The target is a LacI family transcriptional regulator from Bacillota.

Target sequence: MATLKDIALKAGVSQGTVSRILNGDSTLNVAAETREKVTKIAVELGYRSVSQRHKDTRVRNQEKIKNSKNITVGIAQMFEMQELQDDIYYMMLKNMVEAECFSNGWNTVSLYRNSDGNFVKNSDGNLEGIVAIGRFTTEEIHSFEKYTSNIVFIDSSPDEMKYYSIVPNYHMAIRLVLNHFDEMGYERVAYAGAVYTYNRVKMLTMDPRFYYYKNSMINRNLFDENLVIDCEMNSGSSYEAMERYLEKNKKPPKALFISSDATAAGILKSIREHGFLVPGDCNIVTYNNTTFSESSTPPLDSIEVYLKENAKEATFALERFWNAEKLPRKIVIPCSLVIRGSIKKQENNDK

Starting minibinder sequence: MYSERLLELLKEVFEDLGDKEALKEFDKAKKEAKNLKDFFKKFDEGLKKHGKSLKDYFNIGNIVDYSGKKDFDSFIEQEVKR

Modelled complex:
């Protein structure tokens, strides 16, 4: 590598003058011709300043990390393989994360719970990042940290100062649902789905869709516990819950938000077996916009949650960690309501 | 009613843990309480006698879209509203 001395000899000026020119000293009074000559000679000899070498090294390291075939991302999800009812949503999201990693040239490896409840991988090597889908215990999160501190959560936010989080806008989703029912002439909207879950986190967790439904209905002076059809997120549980509702009330609710497509099949079966019409006797909006809501009879209005954008944001969050951005973000992904005609407009706005 | 299911799930938490002391406190609080708010107060007081806190069995801080933490007392007040 050329030295300042080499440049100075060829340009016919002192080393000090060369150094001041190449470091951008604005107080130096030299002819523009001399400045251009020194700069040209530095390029010809391949000289780079200490500042330029540091910048070039940092850029090269970032490009190596981003484009390296050695980048391996661990992917974990909260559900065991036997918890099939949620696999459609979480499996779709996991597949989209894998696809986004693949499009960036990154390897992926699945993390699974072992018999001690810790997450492990079946391959040797370190991880440059982890995408963790869903909710996890403190101990499970600690087991991720054994592999890397670059952890991005999707659909949860366990520590906003330590980890990136990509989360849905549940408040927006419920507002869209309730506003749509209101526009169609329905104020008394029922809720069907999980209210609390007790599972992998060893804690009672209120479903955020129910949280915002209840708060919204309370604020409207319309909350009624008898309009809450509490069930597990599977078709068997939802079928039996709807059967109990019909036995008690003799009619389905006129307006019903079903908190997931996974829940909707059992409810529709119950309503249909009793000869009630959807839309009409019961008007329905679902959540997740999976192929179920599209291919159902009738097709169902549903909240689109933008799974691909969730996956893409997770990959951007990993890149930010790799680029030494220390302050994580909680990124809220918007939603929209897909209209398919599962709500029949009520003639008079008398509730 | 879903509030009755909440109590069933809460009891199941301590059954799954095999926590006989907590289950005794649950049954005592359920028998003595005047309403749901009073139940949560009495049960939490009972748990604290055994070095436990009711809030540690609820995932309150993981409500994601408003960033606002709800403290346990605020959560209980909201839950008992009708």
């Amino acid at each position: 590598m050329a030295t300042l001395k080499d440049i100075a000899l060829k340009a016919g000026v002192s080393q000090g003058t060369v150094s001041r020119i190449l470091n951008g000293d604005s107080t130096l009074n030299v002819a523009a011709e001399t400045r251009e000559k020194v700069t040209k000679i530095a390029v010809e000899l391949g000289y780079r300043s200490v500042s330029q070498r540091h910048k070039d090294t940092r850029v090269r390291n970032q490009e190596k990390i981003k484009n390296s075939k050695n980048i391996t991302v661990g992917i974990a999800q909260m559900f065991e393989m036997q918890e099939l009812q949620d696999d459609i949503y979480y499996m779709m999201l996991k597949n989209m994360v894998e696809a986004e990693c693949f499009s960036n040239g990154w390897n992926t490896v699945s993390l699974y719970r072992n018999s001690d409840g810790n997450f492990v991988k079946n391959s040797d090597g370190n991880l440059e990042g982890i995408v963790a889908i869903g909710r996890f215990t403190t101990e499970e999160i600690h087991s991720f940290e054994k592999y890397t501190s670059n952890i991005v959560f999707i659909d949860s936010s366990p520590d906003e100062m330590k980890y990136y989080s990509i989360v849905p806008n549940y408040h927006m989703a419920i507002r869209l649902v309730l506003n749509h029912f209101d526009e169609m002439g329905y104020e008394r909207v029922a809720y069907a789905g999980a209210v609390y879950t007790y599972n992998r986190v060893k804690m009672l967790t209120m479903d955020p869709r129910f949280y915002y439904y209840k708060n919204s209905m309370i604020n409207r002076n319309l909350f009624d516990e008898n309009l809450v059809i509490d069930c597990e997120m599977n078709s068997g549980s939802s079928y039996e819950a709807m059967e109990r509702y019909l036995e008690k009330n003799k009619k389905p609710p006129k307006a019903l938000f079903i908190s997931s497509d996974a829940t909707a099949a059992g409810i529709l079966k119950s309503i249909r077996e009793h000869g009630f019409l959807v839309p009409g006797d019961c008007n329905i909006v679902t959540y997740n916009n999976t192929t179920f809501s599209e291919s159902s009879t009738p097709p169902l209005d549903s909240i689109e949650v933008y799974l691909k954008e969730n996956a893409k944001e997770a990959t951007f969050a990993l890149e930010r960690f790799w680029n030494a951005e220390k302050l994580p973000r909680k990124i809220v992904i918007p939603c929209s309501l897909v209209i398919r005609g599962s709500i029949k407009k009520q003639e008079n706005n008398d509730k | 009613m879903y509030s009755e299911r909440l109590l069933e799930l809460l009891k199941e938490v301590f059954e799954d843990l095999g926590d006989k002391e907590a289950l005794k406190e649950f049954d005592k609080a359920k028998k003595e309480a005047k309403n749901l708010k009073d139940f949560f107060k009495k049960f939490d007081e009972g748990l604290k006698k055994h070095g436990k806190s009711l809030k540690d069995y609820f995932n309150i801080g993981n409500i994601v879209d408003y960033s606002g933490k709800k403290d346990f007392d605020s959560f209980i007040e909201q839950e008992v509203k009708r």

Every structure and binding effect described here is a computational prediction, not a measurement.

Predicted binding to the target is about the same after changing binder asparagine 62 to lysine. In helix 4, Asn62 only grazes target Ser156, Ser157 and Pro158. With lysine the binder shifts: the backbones of its Lys62 and Val64 hydrogen-bond to that of target Leu204, while its Tyr57 loses the equivalent bond and its Phe58 leaves target Tyr196 and Leu204. These changes may cancel. The baseline, meaning the best design so far, remains the starting sequence.

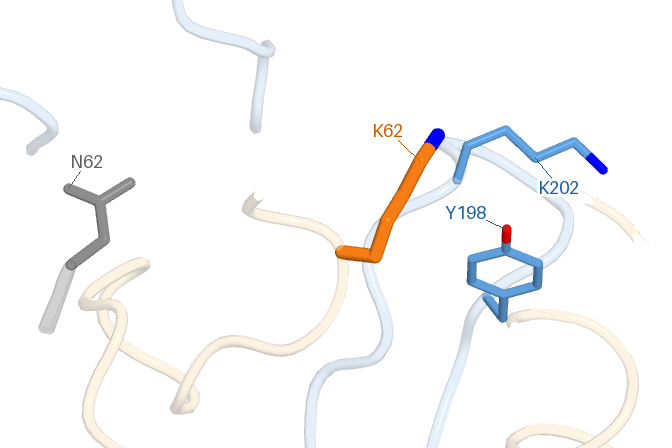
Asparagine 62 to lysine near target Tyr198 and Lys202, with the old binder laid onto the new pose (old side chain gray, new orange, target residues blue). These views use one predicted model apiece and draw its polar contacts as dashes; the description keeps to bonds found in a majority of the models.

In modelled binding, the glutamate 79 to isoleucine mutant is improved. In helix 5, Glu79 both hydrogen-bonds to and rests against target Tyr196. Isoleucine gives up that bond but keeps the packing and a backbone hydrogen bond to target Lys214, suggesting that a nonpolar neighbor suits the tyrosine ring better than a carboxylate. Binder Tyr2 also gains contact with that ring, as binder Phe58 and Phe75 lose it. The replacement enters the baseline.

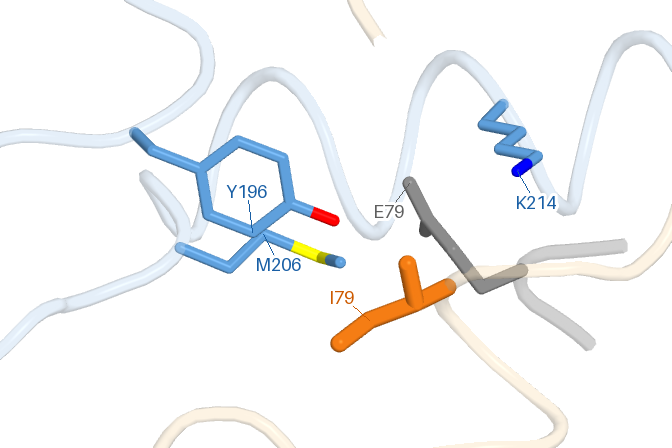
Glutamate 79 to isoleucine, with target Tyr196, Met206 and Lys214.

The prediction for valine 13 to tyrosine places it below the baseline. Val13, in helix 1, lies against target Tyr198 and Leu204, whereas tyrosine reaches only Tyr198. The binder shifts, and its loop residues Tyr57 and Asn59 lose their backbone hydrogen bonds to target Leu204. The ring is probably too bulky for this site.

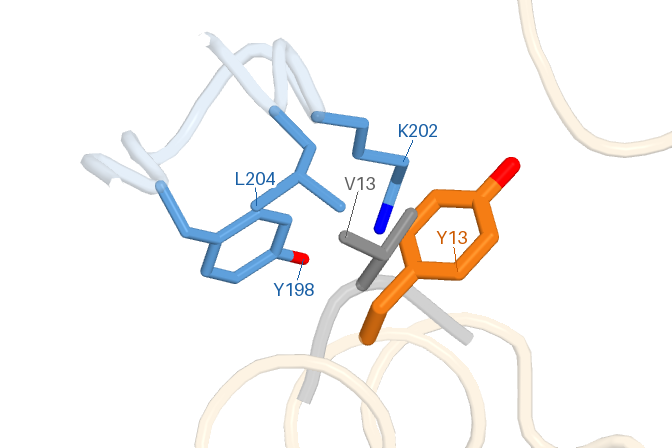
Valine 13 to tyrosine, with target Tyr198, Lys202 and Leu204.

Computed binding is severely impaired by changing arginine 5 to methionine. Arg5, in helix 1, forms salt bridges with target Asp230 and Glu232, which an uncharged side chain cannot make. Their loss is a likely cause, but the mutant cannot be placed reliably on the target, so its contacts are unknown.

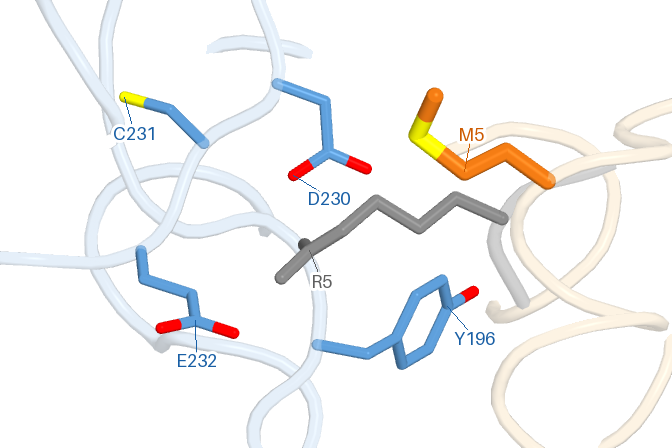
Arginine 5 to methionine, laid onto the earlier pose, with target Tyr196, Asp230 and Glu232.

For expected binding, the aspartate 16 to leucine mutant is greatly impaired. Asp16, further along helix 1, touches and hydrogen-bonds to target Tyr198. The leucine side chain cannot form such a bond, and no dependable bound arrangement emerges. This position appears to need a polar group.

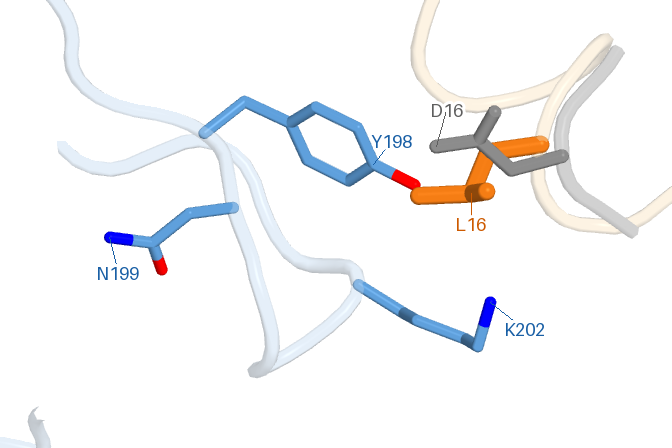
Aspartate 16 to leucine, laid onto the earlier pose, with target Tyr198, Asn199 and Lys202.

Modelling of arginine 82 to tryptophan against the target places it far below the baseline. Arg82, the binder's C-terminal residue, makes a salt bridge with target Glu225. Exchanging its charge for a large neutral ring plausibly removes an anchor, although the mutant's placement is too uncertain to show this.

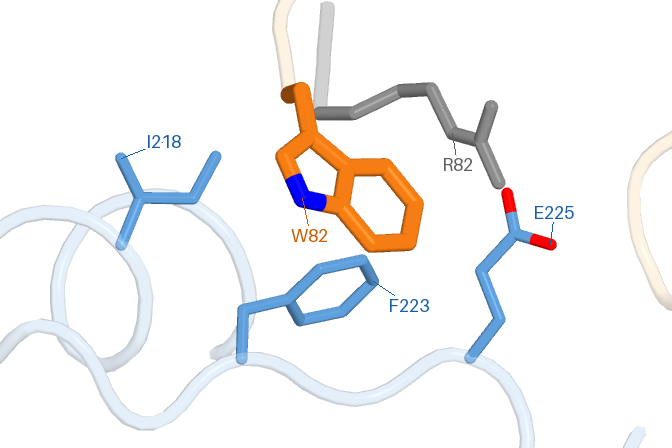
Arginine 82 to tryptophan, with target Ile218, Phe223 and Glu225.

Binding is predicted to improve on changing glutamine 78 to phenylalanine. In helix 5, Gln78 touches target Tyr211 and hydrogen-bonds to target Asn215. Phenylalanine forgoes that bond but fits against target Met206, Tyr211, Lys214 and Asn215, retaining a backbone hydrogen bond to Lys214. The broader packing apparently outweighs the polar losses, which include binder Lys81's bond to target Asn215. This mutant becomes the baseline.

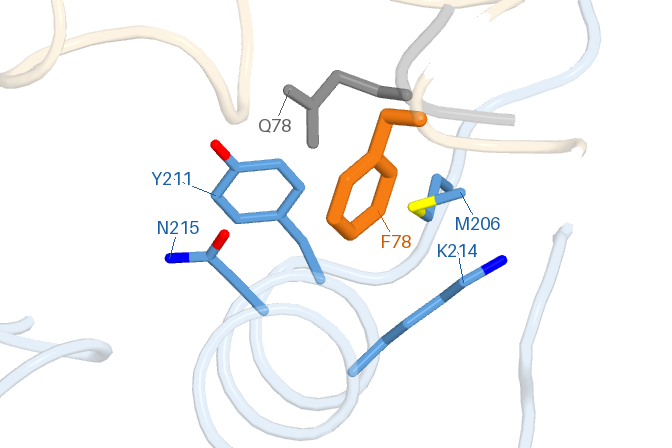
Glutamine 78 to phenylalanine, with target Met206, Tyr211, Lys214 and Asn215.

In computed binding, the glutamate 12 to glutamine mutant is essentially unchanged. Either side chain extends from helix 1 to lie against target Tyr198, so the charge seems to matter little. Binder Tyr66 gains contact with target Tyr211 without evident benefit, and Glu12 stays.

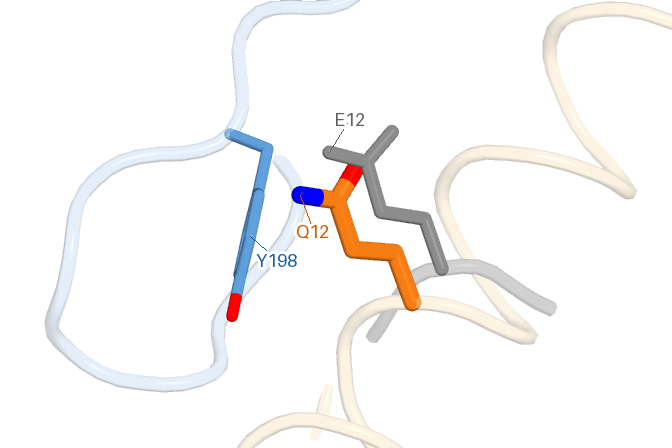
Glutamate 12 to glutamine, with target Tyr198.

The calculation puts phenylalanine 78 to lysine far below the baseline. The ring that sat among target Met206, Tyr211, Lys214 and Asn215 is gone, and no trustworthy complex is obtained. Lost packing and a positive charge beside target Lys214 could both contribute.

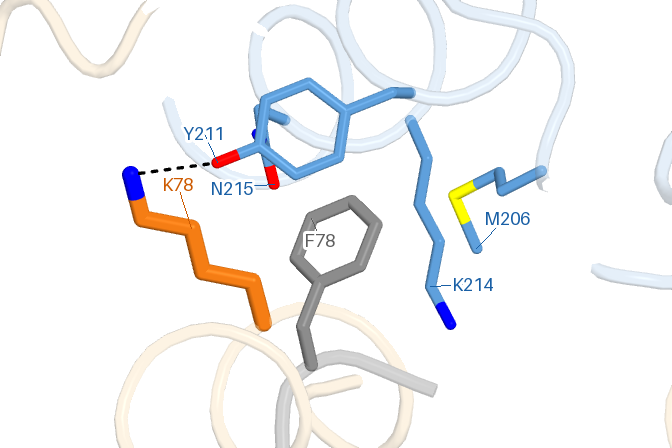
Phenylalanine 78 to lysine, with target Met206, Tyr211, Lys214 and Asn215.

Modelled binding is strongly impaired by changing phenylalanine 78 to asparagine. Like the original glutamine, Asn78 touches target Tyr211 and hydrogen-bonds to target Asn215, but it lacks the ring's wider packing. Binder Asp65 also loses a salt bridge to target Lys330, which now has the like-charged binder Lys70 nearby. A small amide seems a poor substitute for the aromatic surface.

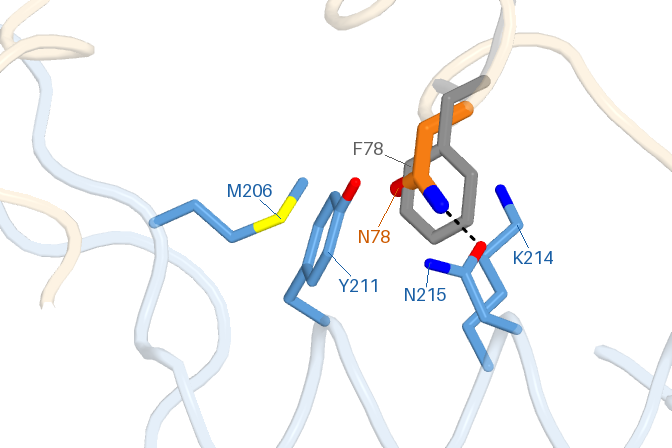
Phenylalanine 78 to asparagine, with target Met206, Tyr211, Lys214 and Asn215.

As to predicted binding, the isoleucine 63 to valine mutant is about unchanged. Ile63, in helix 4, reaches target Met206 and Tyr211, while the shorter valine makes no persistent contact. That packing therefore appears dispensable, though the baseline keeps isoleucine.

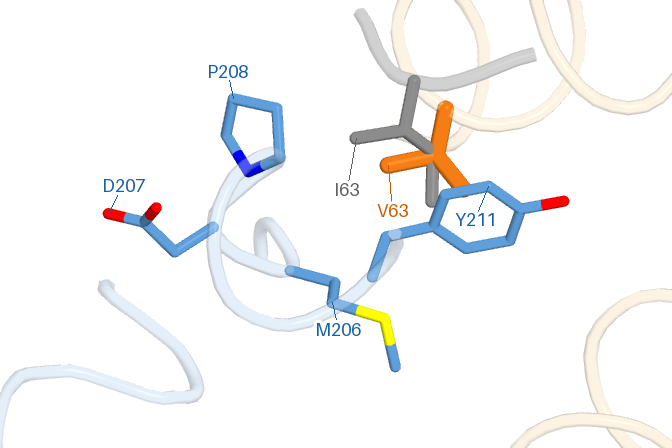
Isoleucine 63 to valine, with target Met206, Asp207, Pro208 and Tyr211.

Modelling ranks leucine 6 to phenylalanine below the baseline. Leu6, in helix 1, rests on target Tyr196, and phenylalanine keeps this contact while adding target Leu204. The contacts alone do not explain the decline, though the larger ring may crowd the site.

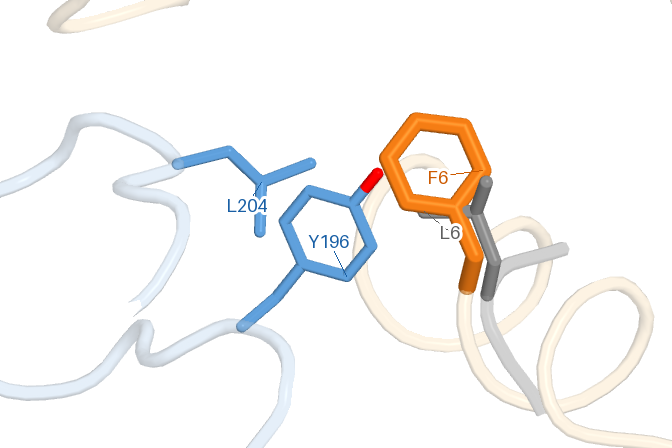
Leucine 6 to phenylalanine, with target Tyr196 and Leu204.

Expected binding is greatly weakened by changing phenylalanine 78 to methionine. Met78 still meets target Tyr211, Lys214 and Asn215, but loses both the contact with target Met206 and the backbone hydrogen bond to Lys214. Hydrophobicity alone thus seems insufficient. Of the residues tried here, only the flat, rigid phenylalanine is seen to reach Met206, which may explain its advantage.

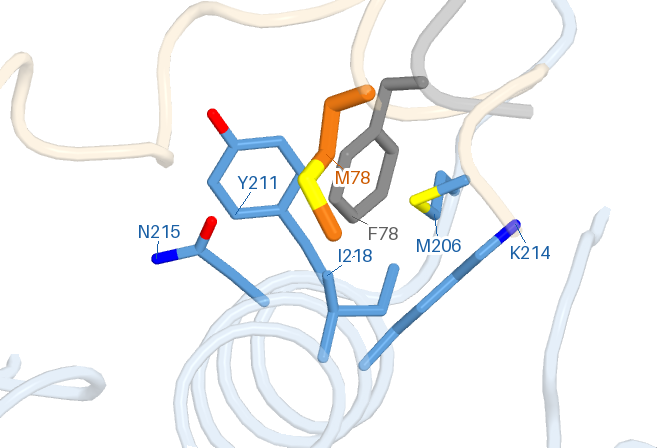
Phenylalanine 78 to methionine, with target Met206, Tyr211, Lys214, Asn215 and Ile218.

In modelled binding, the asparagine 62 to alanine mutant is effectively unchanged. Asn62 now only brushes target Arg135, Thr205, Met206 and Pro208, and alanine brushes the first two, so there is probably little to lose. Nearby binder residues rearrange around target Tyr211 and Tyr212 with no clear net effect. The replacement is not kept.

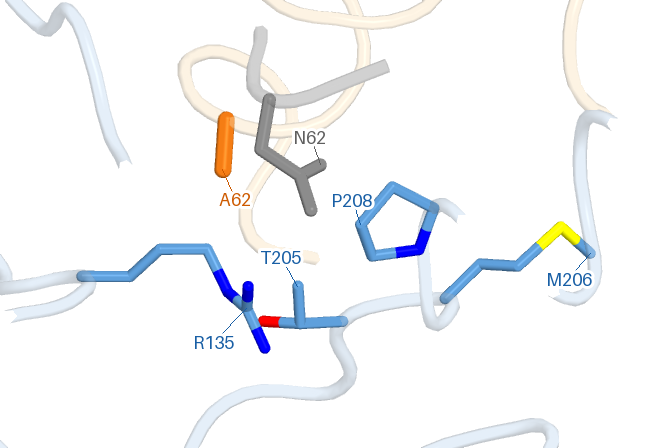
Asparagine 62 to alanine, with target Arg135, Thr205, Met206 and Pro208.

The prediction for asparagine 59 to aspartate places it above the baseline. This loop residue keeps its backbone hydrogen bond with target Leu204 but no longer leans on target Met203 and Thr205. Meanwhile binder Leu9 gains packing and a backbone hydrogen bond with target Tyr198, as binder Glu12 and Asp16 lose their packing there and Asp16 its hydrogen bond. This reseating of helix 1 may help, as may a negative charge near target Arg135, although no salt bridge to it forms from Asp59. The replacement is carried forward.

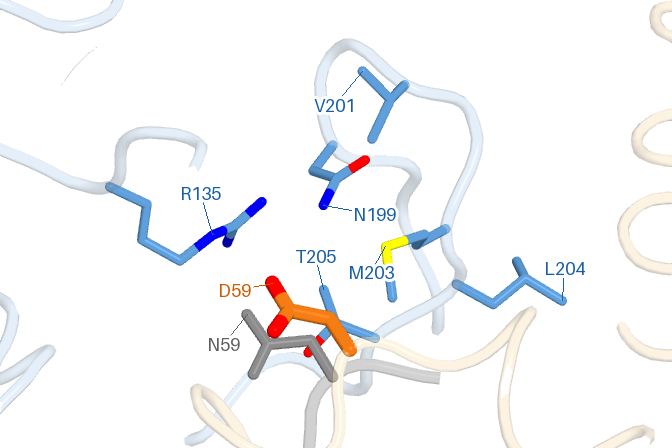
Asparagine 59 to aspartate, with target Arg135, Met203, Leu204 and Thr205.

Computed binding is impaired by changing serine 67 to threonine. Both residues contact target Tyr211 from helix 4. In the mutant, however, binder Lys69 leaves that tyrosine, and binder Leu9 and Glu12 lose hydrogen bonds to target Tyr198. The added methyl group may unsettle the fit more than new contacts with target Met203 and Tyr212 can repay.

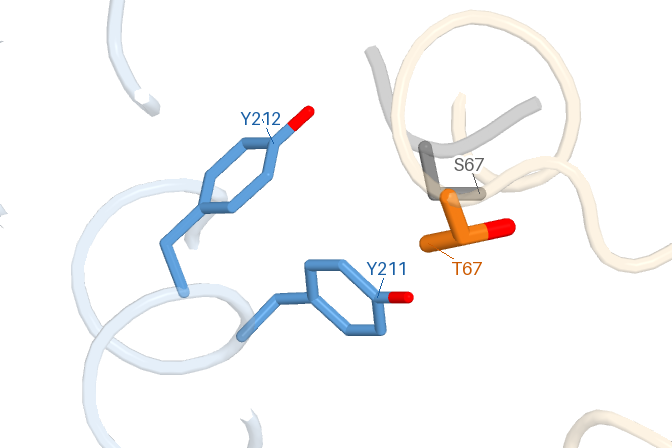
Serine 67 to threonine, with target Tyr211 and Tyr212.

The best design overall combines glutamate 79 to isoleucine, glutamine 78 to phenylalanine and asparagine 59 to aspartate. It is predicted to bind far better than the starting design, and its interface is modelled with confidence.

Final sequence: MYSERLLELLKEVFEDLGDKEALKEFDKAKKEAKNLKDFFKKFDEGLKKHGKSLKDYFDIGNIVDYSGKKDFDSFIEFIVKR

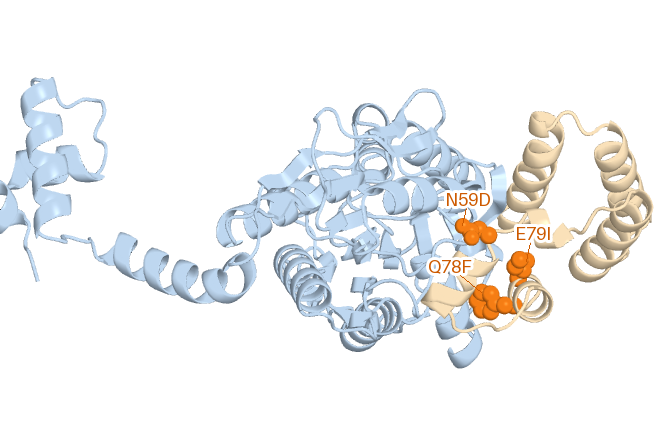
The whole final complex, with the target pale blue, the binder pale orange and the side chains that differ from the start as orange spheres.

The predictions favor a binder that covers target Tyr196, Tyr198 and Leu204 with aliphatic side chains from helix 1, here Leu6, Leu9, Leu10 and Val13. In helix 5 they favor isoleucine at 79 against target Tyr196, and phenylalanine at 78 spanning target Met206, Tyr211, Lys214 and Asn215. Aspartate is preferred to asparagine at binder position 59, in the loop whose backbone pairs with target Leu204. Binder Tyr2 also makes broad contact, including target Phe210 and Phe223, although no mutant tests it.

Around this packing, the predictions favor keeping binder Arg5 for target Asp230 and Glu232, and binder Asp16, which ends in a salt bridge with target Lys202. Binder Arg82 is much preferred to tryptophan, although its bridge to target Glu225 is absent from the final model. Binder positions 12, 62 and 63 tolerate the replacements tried. The changes to avoid, as predicted, are aromatic bulk at 6 or 13, threonine at 67, hydrophobic substitutes for the charges at 5, 16 and 82, and polar, charged or flexible side chains in place of the ring at 78.